The target was a DUF4087 domain-containing protein from Burkholderiaceae.

Target sequence: MNCRHLLRAFLVCLSIALLNSHALAQTRENRCGWLHNPTPANWWLDDKNGSWTLSTMGDKPVPGFDNLPDMTSRDWVVTNAGGHGYGCACIDMDTDKGSSTVTRVHSAKVLPLKRCKADRSLPAP

Starting minibinder sequence: MLSAEERRALSEKVRAVFYRLIDSKGEDESLEAFLRRIARELELSDEITEELVAFLKENPVAENAEDPDEAFASRIYAAIRMIRRRR

Computed backbone of the complex, before any changes:
């Protein structure tokens, strides 16, 4: 067995193991809170339990994020040029609890702003 | 990474500082000078302060905000959050 084949087999097995570990640790959750987009390509959701990054400028967005509908079309508060700001949303996602990260986005729903304003577990946006 | 409690505390402190200081902002005080007063009250490091000032100068306040003061306060909070996440 030559080293190149063993190394490639090891890297493939390591990648499969990492993927399987993330899949085994992943939980499908519906998280609701403040959806922030203060600048181009920077998106995160603040809910009662954490801060969930969906996109960071310069990086690939979380898988599935680019398939979401326009989350800014209604009940969106513009705070910055270019229509950037925040809104209230629920996002159906997969999370890795070990790293507190979003691994996939399935869907999202825009909520009336009053839903998040009335939620005492959330900070003001 | 901030906890939910730390996020709430930061949001409240940013707003408390902003609303206290906006009442004393004069016509001759530049946006930059005002932001530096806010940063001092929030006890931000010099490095974070420079990033905050640069960010808000590059990203002007939305012209059609329903509540311009609240929009501005929210922007300061979001900017601090974004700056800290990059680190």
């Amino acid at each position: 067995m030559n080293c190149r084949h063993l190394l490639r087999a090891f890297l493939v097995c390591l990648s499969i193991a990492l993927l399987n570990s993330h899949a085994l640790a992943q939980t499908r959750e519906n998280r609701c809170g403040w959806l922030h987009n203060p600048t181009p390509a920077n998106w995160w959701l603040d809910d009662k339990n954490g801060s969930w990054t969906l996109s960071t400028m310069g990086d690939k967005p979380v898988p599935g994020f680019d398939n979401l509908p326009d989350m800014t079309s209604r009940d969106w508060v513009v705070t910055n040029a270019g229509g950037h700001g925040y809104g209230c949303a629920c996002i159906d996602m997969d999370t890795d609890k070990g790293s507190s990260t979003v691994t996939r986005v399935h869907s999202a729903k825009v909520l009336p702003l009053k839903r998040c304003k009335a939620d005492r577990s959330l900070p003001a946006p | 990474m901030l906890s939910a409690e730390e996020r709430r505390a930061l949001s409240e402190k940013v707003r408390a500082v902003f609303y206290r200081l906006i009442d004393s902002k004069g016509e001759d005080e530049s946006l930059e000078a005002f932001l530096r007063r806010i940063a001092r009250e929030l006890e931000l490091s010099d490095e974070i302060t420079e990033e905050l000032v640069a960010f808000l100068k590059e990203n002007p306040v939305a012209e059609n905000a329903e509540d311009p003061d609240e929009a501005f306060a929210s922007r300061i909070y979001a900017a601090i959050r974004m700056i800290r996440r990059r680190r």

All structures and binding outcomes here were computed, and none was checked by experiment.

## Mutant 1: R81→P

The starting design served as the first template, and R81→P replaced an arginine in its fourth helix. The template had no reliable placement on the target, so no contacts could be assigned to R81. The substitution was predicted to impair binding and was not kept.

The mutant could not be placed reliably either. Proline lacks the backbone NH that a helix needs and may have distorted helix 4, but there were no contacts to support an explanation.

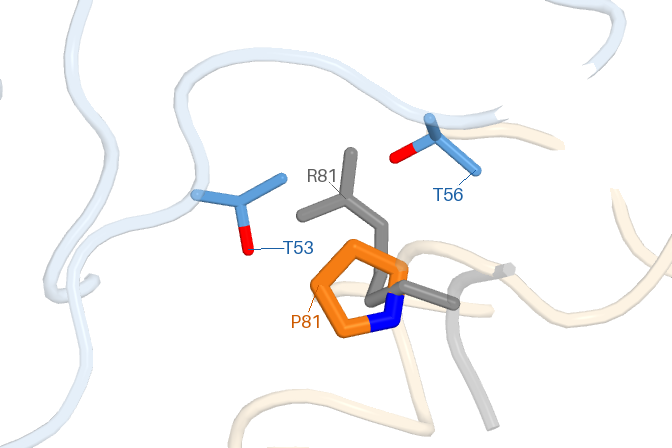
R81→P near target T53 and T56, with the old binder laid onto the new pose, the old side chain gray, the new one orange and target residues blue. Throughout, dashed lines are the polar contacts of just the one model drawn; only those that persist from model to model count as bonds in the text.

## Mutant 2: R7→V

R7→V replaced an arginine in helix 1 of the same template, again with no assignable contacts. Binding was modelled for this substitution, which helped greatly, and the mutant became the template.

The binder now had a defined pose, with V7 resting against target D46, S51 and P123. A compact, nonpolar side chain probably fitted among these residues better than a long, flexible, charged one.

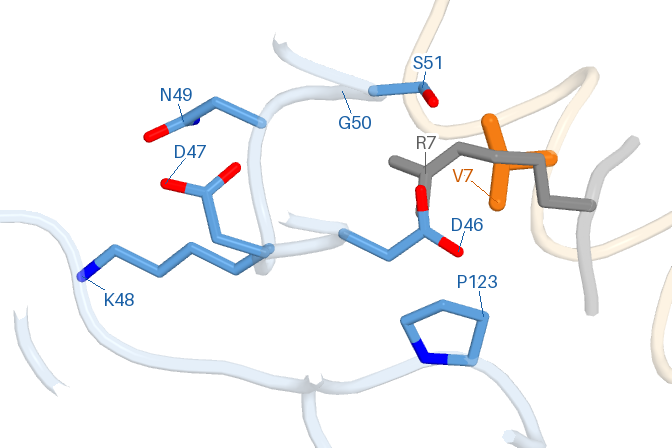
R7→V with target D46 through S51 and P123.

## Mutant 3: R81→H

R81→H changed the helix 4 arginine, which now lay against target W44 and hydrogen-bonded to target S51 and T53. With histidine in the binder, predicted affinity rose, and the substitution joined V7 in the template.

H81 both packed against and hydrogen-bonded to target W44 and S51, giving up the bond to T53. Binder R75 also gained a hydrogen bond to target N80. Histidine's flat, polar ring plausibly suited a site shared by a tryptophan and a serine, while leaving the helical backbone intact.

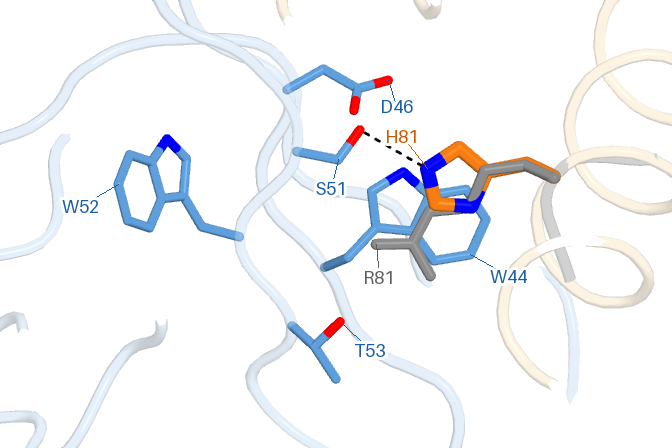
R81→H with target W44, D46, S51, W52 and T53.

## Mutant 4: Y77→M

Y77→M removed a helix 4 tyrosine that leaned on target H36 and hydrogen-bonded to target D46. The substitution was expected to weaken binding, so the template kept Y77.

Methionine made neither contact and touched target W44 instead. The binder shifted, its A4 moving from target N49 to G50, S51 and W52, and its V7 leaving target P123. Tyrosine's ring and hydroxyl may therefore have helped orient the whole binder.

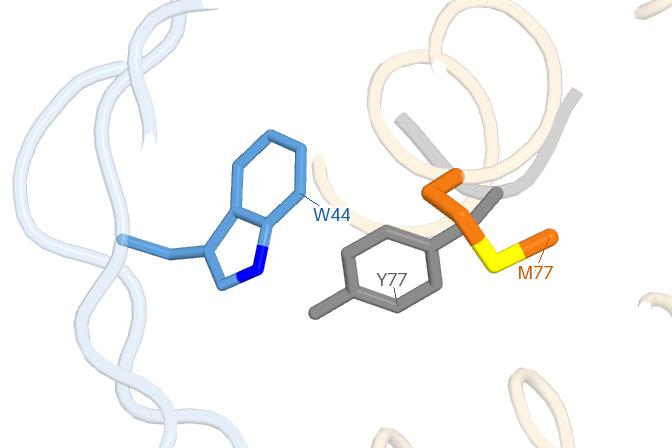
Y77→M with target W44, the old binder superimposed on the new pose.

## Mutant 5: A65→L

A65→L enlarged a loop alanine that only grazed target V78. When binding was computed, the substitution hurt it badly, and it was discarded.

Leucine did settle against target V78, but nearby binder A62 lost its packing with target V78 and T79 and its backbone hydrogen bond to T79. The added bulk probably held the two loops apart, buying local contact at a neighbour's expense.

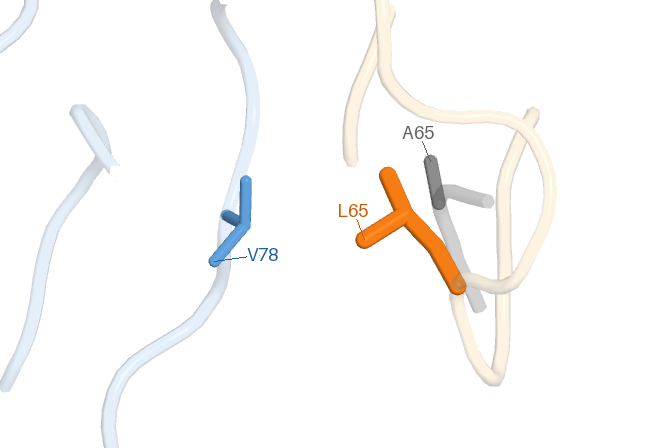
A65→L with target V78.

## Mutant 6: R75→H

R75→H replaced a helix 4 arginine that lay across target T79 and N80 and hydrogen-bonded to the latter. With this substitution, predicted affinity increased, and the template now carried V7, H75 and H81.

Histidine kept the packing but not the hydrogen bond, and binder N59 bonded to target N80 instead. Hydrogen bonds from binder R15 and P60 to the target backbone, at P125 and A81 respectively, were lost. The shorter side chain may have made room for N59, though this mixed exchange did not fully explain the gain.

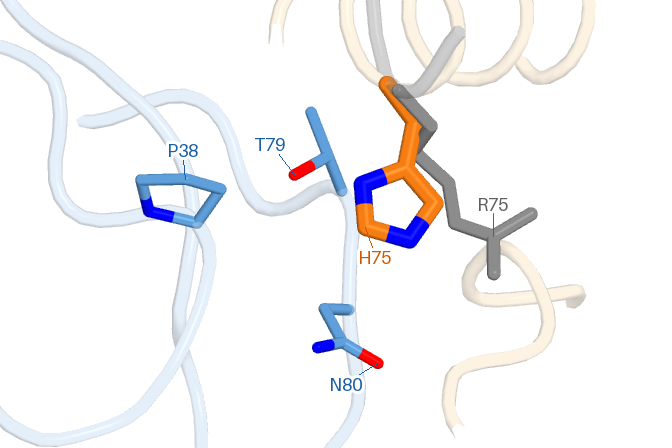
R75→H with target P38, T79 and N80.

## Mutant 7: E12→D

E12→D shortened an acidic side chain in helix 1 that lightly brushed target P123 and A124. It was predicted to make little difference to binding, and the template retained E12.

Aspartate formed a hydrogen bond to the backbone of target A124. At the rim of an interface, such a bond may merely replace one with water, which could explain the lack of benefit.

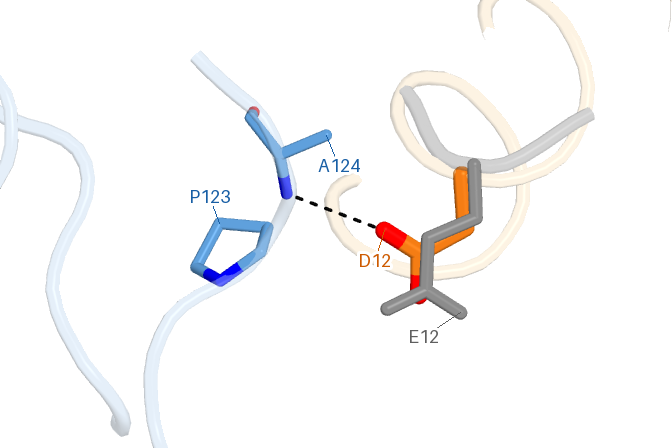
E12→D with target P123 and A124.

## Mutant 8: S3→Q

S3→Q lengthened a loop residue near the binder's N terminus that had only marginal contact with target N49 and G50. Modelling found that it neither helped nor hurt binding appreciably, so S3 stayed.

Glutamine touched the same residues just as lightly, although binder A4 gained a backbone hydrogen bond with target N49. Both polar side chains probably faced mostly toward solvent.

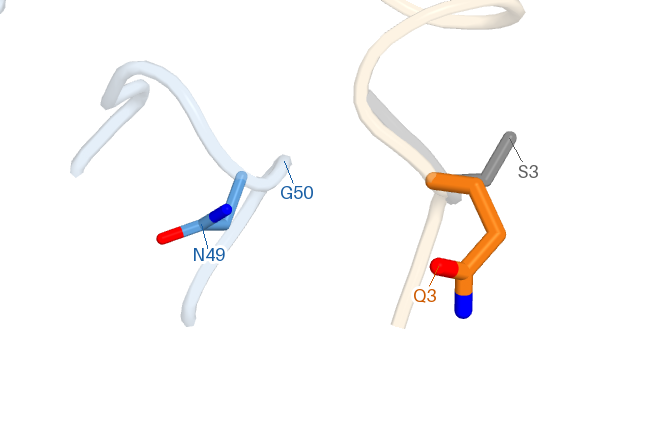
S3→Q with target N49 and G50.

## Mutant 9: A62→D

A62→D put a charge on a loop residue that nestled against target T79 and N80 and shared a backbone hydrogen bond with T79. With aspartate in the binder, computed affinity fell, and the template was unchanged.

D62 preserved those contacts and also reached target V78. However, binder N59 lost its bond to target N80, and binder M82 came away from target P38. A carboxylate is costly to pull out of water, and this uncharged stretch of the target probably offered too little in return.

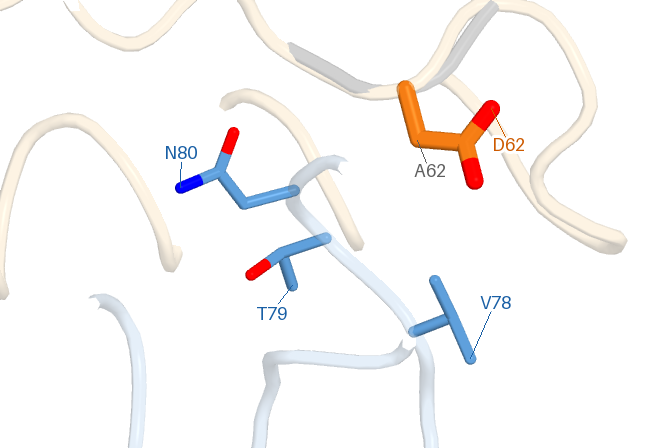
A62→D with target V78, T79 and N80.

## Mutant 10: R85→E

R85→E reversed a charge near the end of helix 4, where arginine skimmed target N42, W44, T53, S55 and T56. The substitution was expected to leave binding much as it was, and it was not adopted.

Glutamate made no lasting contact with the target, while binder A4 picked up a backbone hydrogen bond with target N49. Tolerance of a full charge reversal suggested that position 85 contributed little, despite its many neighbours.

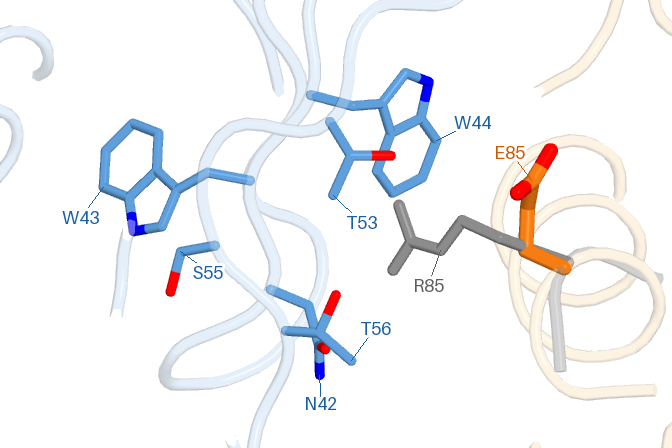
R85→E with target N42, W43, W44, T53, S55 and T56.

## Mutant 11: A78→I

A78→I added a branched side chain where helix 4 sat against target P38 and W44. Binding was modelled for this mutant and suffered severely, so the template kept alanine.

Isoleucine touched both residues as well as target H36, and binder R15 and H81 gained hydrogen bonds. Yet binder R8 lost its bond to the backbone of target L122, and binder S11 and A62 lost packing with target A124 and N80, respectively. Alanine probably allowed a close approach, whereas isoleucine acted as a wedge that loosened distant contacts.

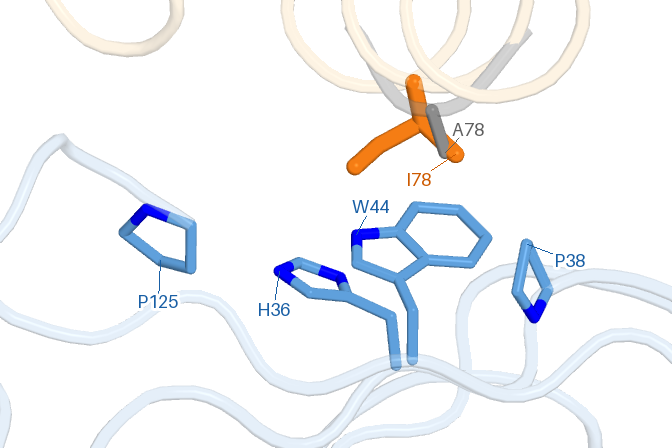
A78→I with target H36, P38, W44 and P125.

## Mutant 12: V7→R

V7→R restored the starting residue in helix 1, where valine was tucked against target D46, G50, S51 and P123. With arginine back in the binder, predicted affinity dropped, and V7 was retained.

Arginine formed a salt bridge with target D46 and hydrogen bonds to the backbone of D47 and G50, but no longer packed against P123. Binder R8 lost its bond to target L122, and binder A62 and H75 lost packing with target T79. As in mutant 2, a compact fit seemed to matter more here than charge pairing.

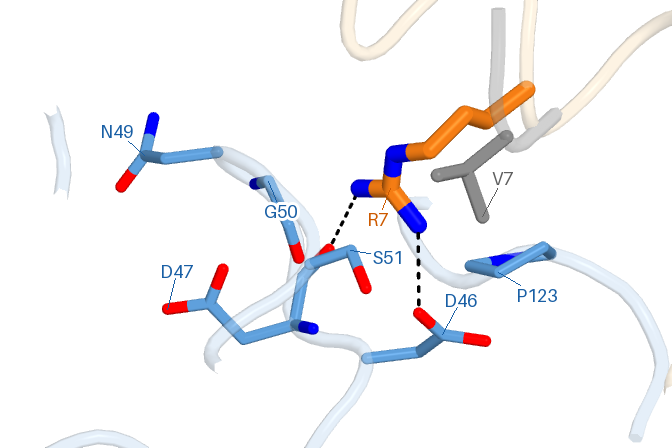
V7→R with target D46, D47, N49, G50, S51 and P123.

## Mutant 13: Y77→R

Y77→R replaced the helix 4 tyrosine, which in this template contacted target H36 and P125 and hydrogen-bonded to D46. The substitution was predicted to impair binding greatly and was dropped.

Arginine made a salt bridge with target D46, lay against W44 and bonded to the backbone of P125. The binder nevertheless moved, separating its V7 from target P123 and breaking the bond from its R8 to target L122. Methionine and arginine both lost target H36 and shifted the pose, suggesting that the rigid aromatic ring mattered.

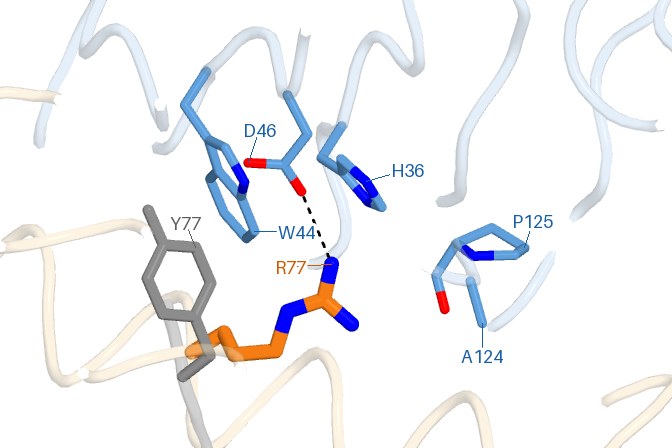
Y77→R with target H36, W44, D46, A124 and P125, the old binder overlaid on the new pose.

## Mutant 14: A4→Q

A4→Q extended an alanine at the start of helix 1 that rested on target N49. Binding was computed and came out about the same, so the template stood.

Glutamine packed against target K48 and N49, with hydrogen bonds to the backbone of each. Binder L2, R8 and R85 gained hydrogen bonds too, but binder S11 and Y77 lost packing with target A124 and P125, respectively. The gains and losses may have cancelled.

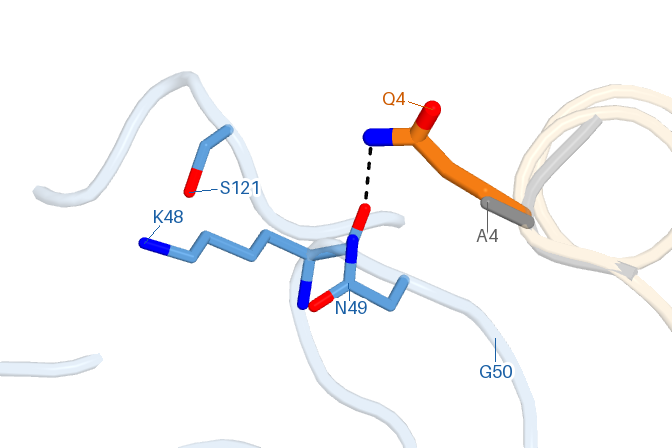
A4→Q with target K48, N49, G50 and S121.

## Mutant 15: L2→Y

L2→Y changed a loop residue whose backbone hydrogen-bonded to that of target S51. With tyrosine in the binder, predicted affinity held, and L2 remained in the template.

Tyrosine kept that bond and added packing against target S51, while binder A4 and H81 gained hydrogen bonds to target N49 and W44, respectively. Position 2 probably contributed mainly through its backbone, which either residue could supply.

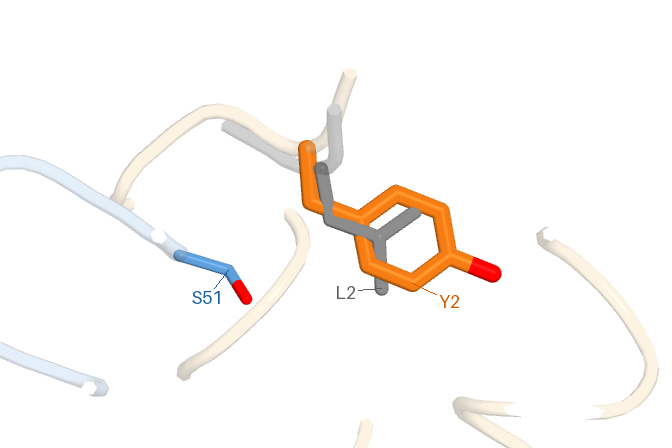
L2→Y with target S51.

## Mutant 16: A65→L with H75

A65→L was repeated in the template carrying H75, where the loop alanine still scarcely reached target V78. The substitution was predicted to weaken binding sharply and was again discarded.

This time leucine met target T79 and the pose changed. Binder A4 slid from target N49 toward W52, binder V7 left target P123, and binder R8 lost its bond to target S121. Large penalties in both templates suggested that light contact at position 65 did not mean spare room.

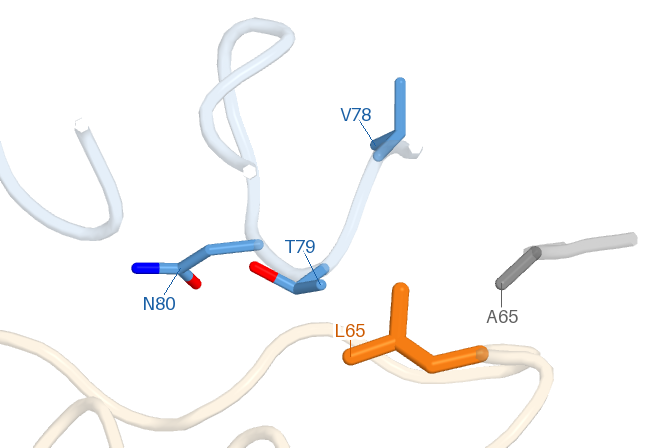
A65→L with target V78, T79 and N80.

## Mutant 17: S11→V

S11→V replaced a helix 1 serine that sat against target A124 and hydrogen-bonded to its backbone. Modelling indicated that the substitution hurt binding greatly, and serine was kept.

Valine found no stable contact, and the binder moved. Its R8 lost target S121 and engaged target D46, D47 and G50, while its A4 and V7 lost target N49 and P123, respectively. Bulkier and lacking a hydroxyl, valine probably could not secure helix 1 to the target's C-terminal tail.

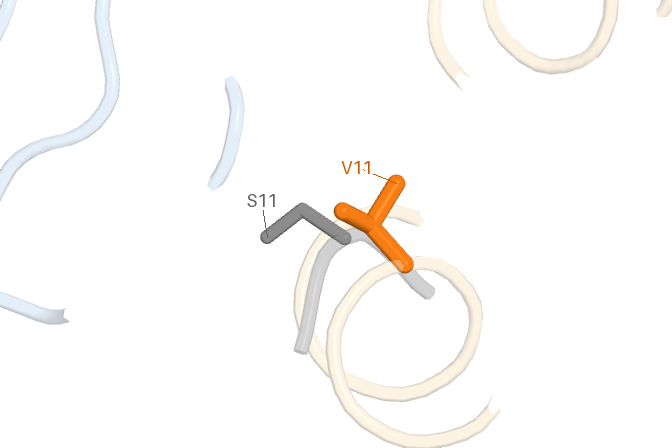
S11→V, with the old binder laid onto the new pose and no target residues drawn.

## What the target wants from a binder

The best design overall was mutant 6, carrying R7→V, R75→H and R81→H. It ranked far above the start and had a confidently predicted interface.

Final sequence: MLSAEEVRALSEKVRAVFYRLIDSKGEDESLEAFLRRIARELELSDEITEELVAFLKENPVAENAEDPDEAFASHIYAAIHMIRRRR

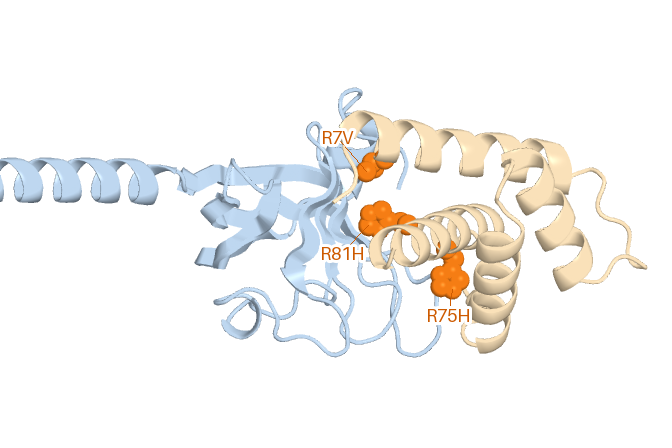
The whole final complex, with the target pale blue, the binder pale orange and the side chains that differ from the start as orange spheres.

In helix 4, the predictions favored tyrosine at 77 to meet target H36, D46 and P125, a small alanine at 78 against target P38 and W44, and histidine over arginine at both 75 and 81. The former lay on target T79 and N80, the latter beside target W44 and S51. Binder M82 extended this surface but was never varied.

In helix 1, they favored compact, nonpolar valine at 7, between target D46, S51 and P123, and small, hydrogen-bonding serine at 11, which joined binder R8 in holding the target's tail. In the loop facing target V78 through N80, they favored alanine at 62 and 65. Binder positions 2, 3, 4, 12 and 85 each tolerated the one substitution tried.

The predictions argued against bulk at 65 or 78, negative charge at 62, valine at 11, proline at 81, and long, flexible side chains at 7 or 77. Even a new salt bridge was a poor trade when it came with lost contacts elsewhere.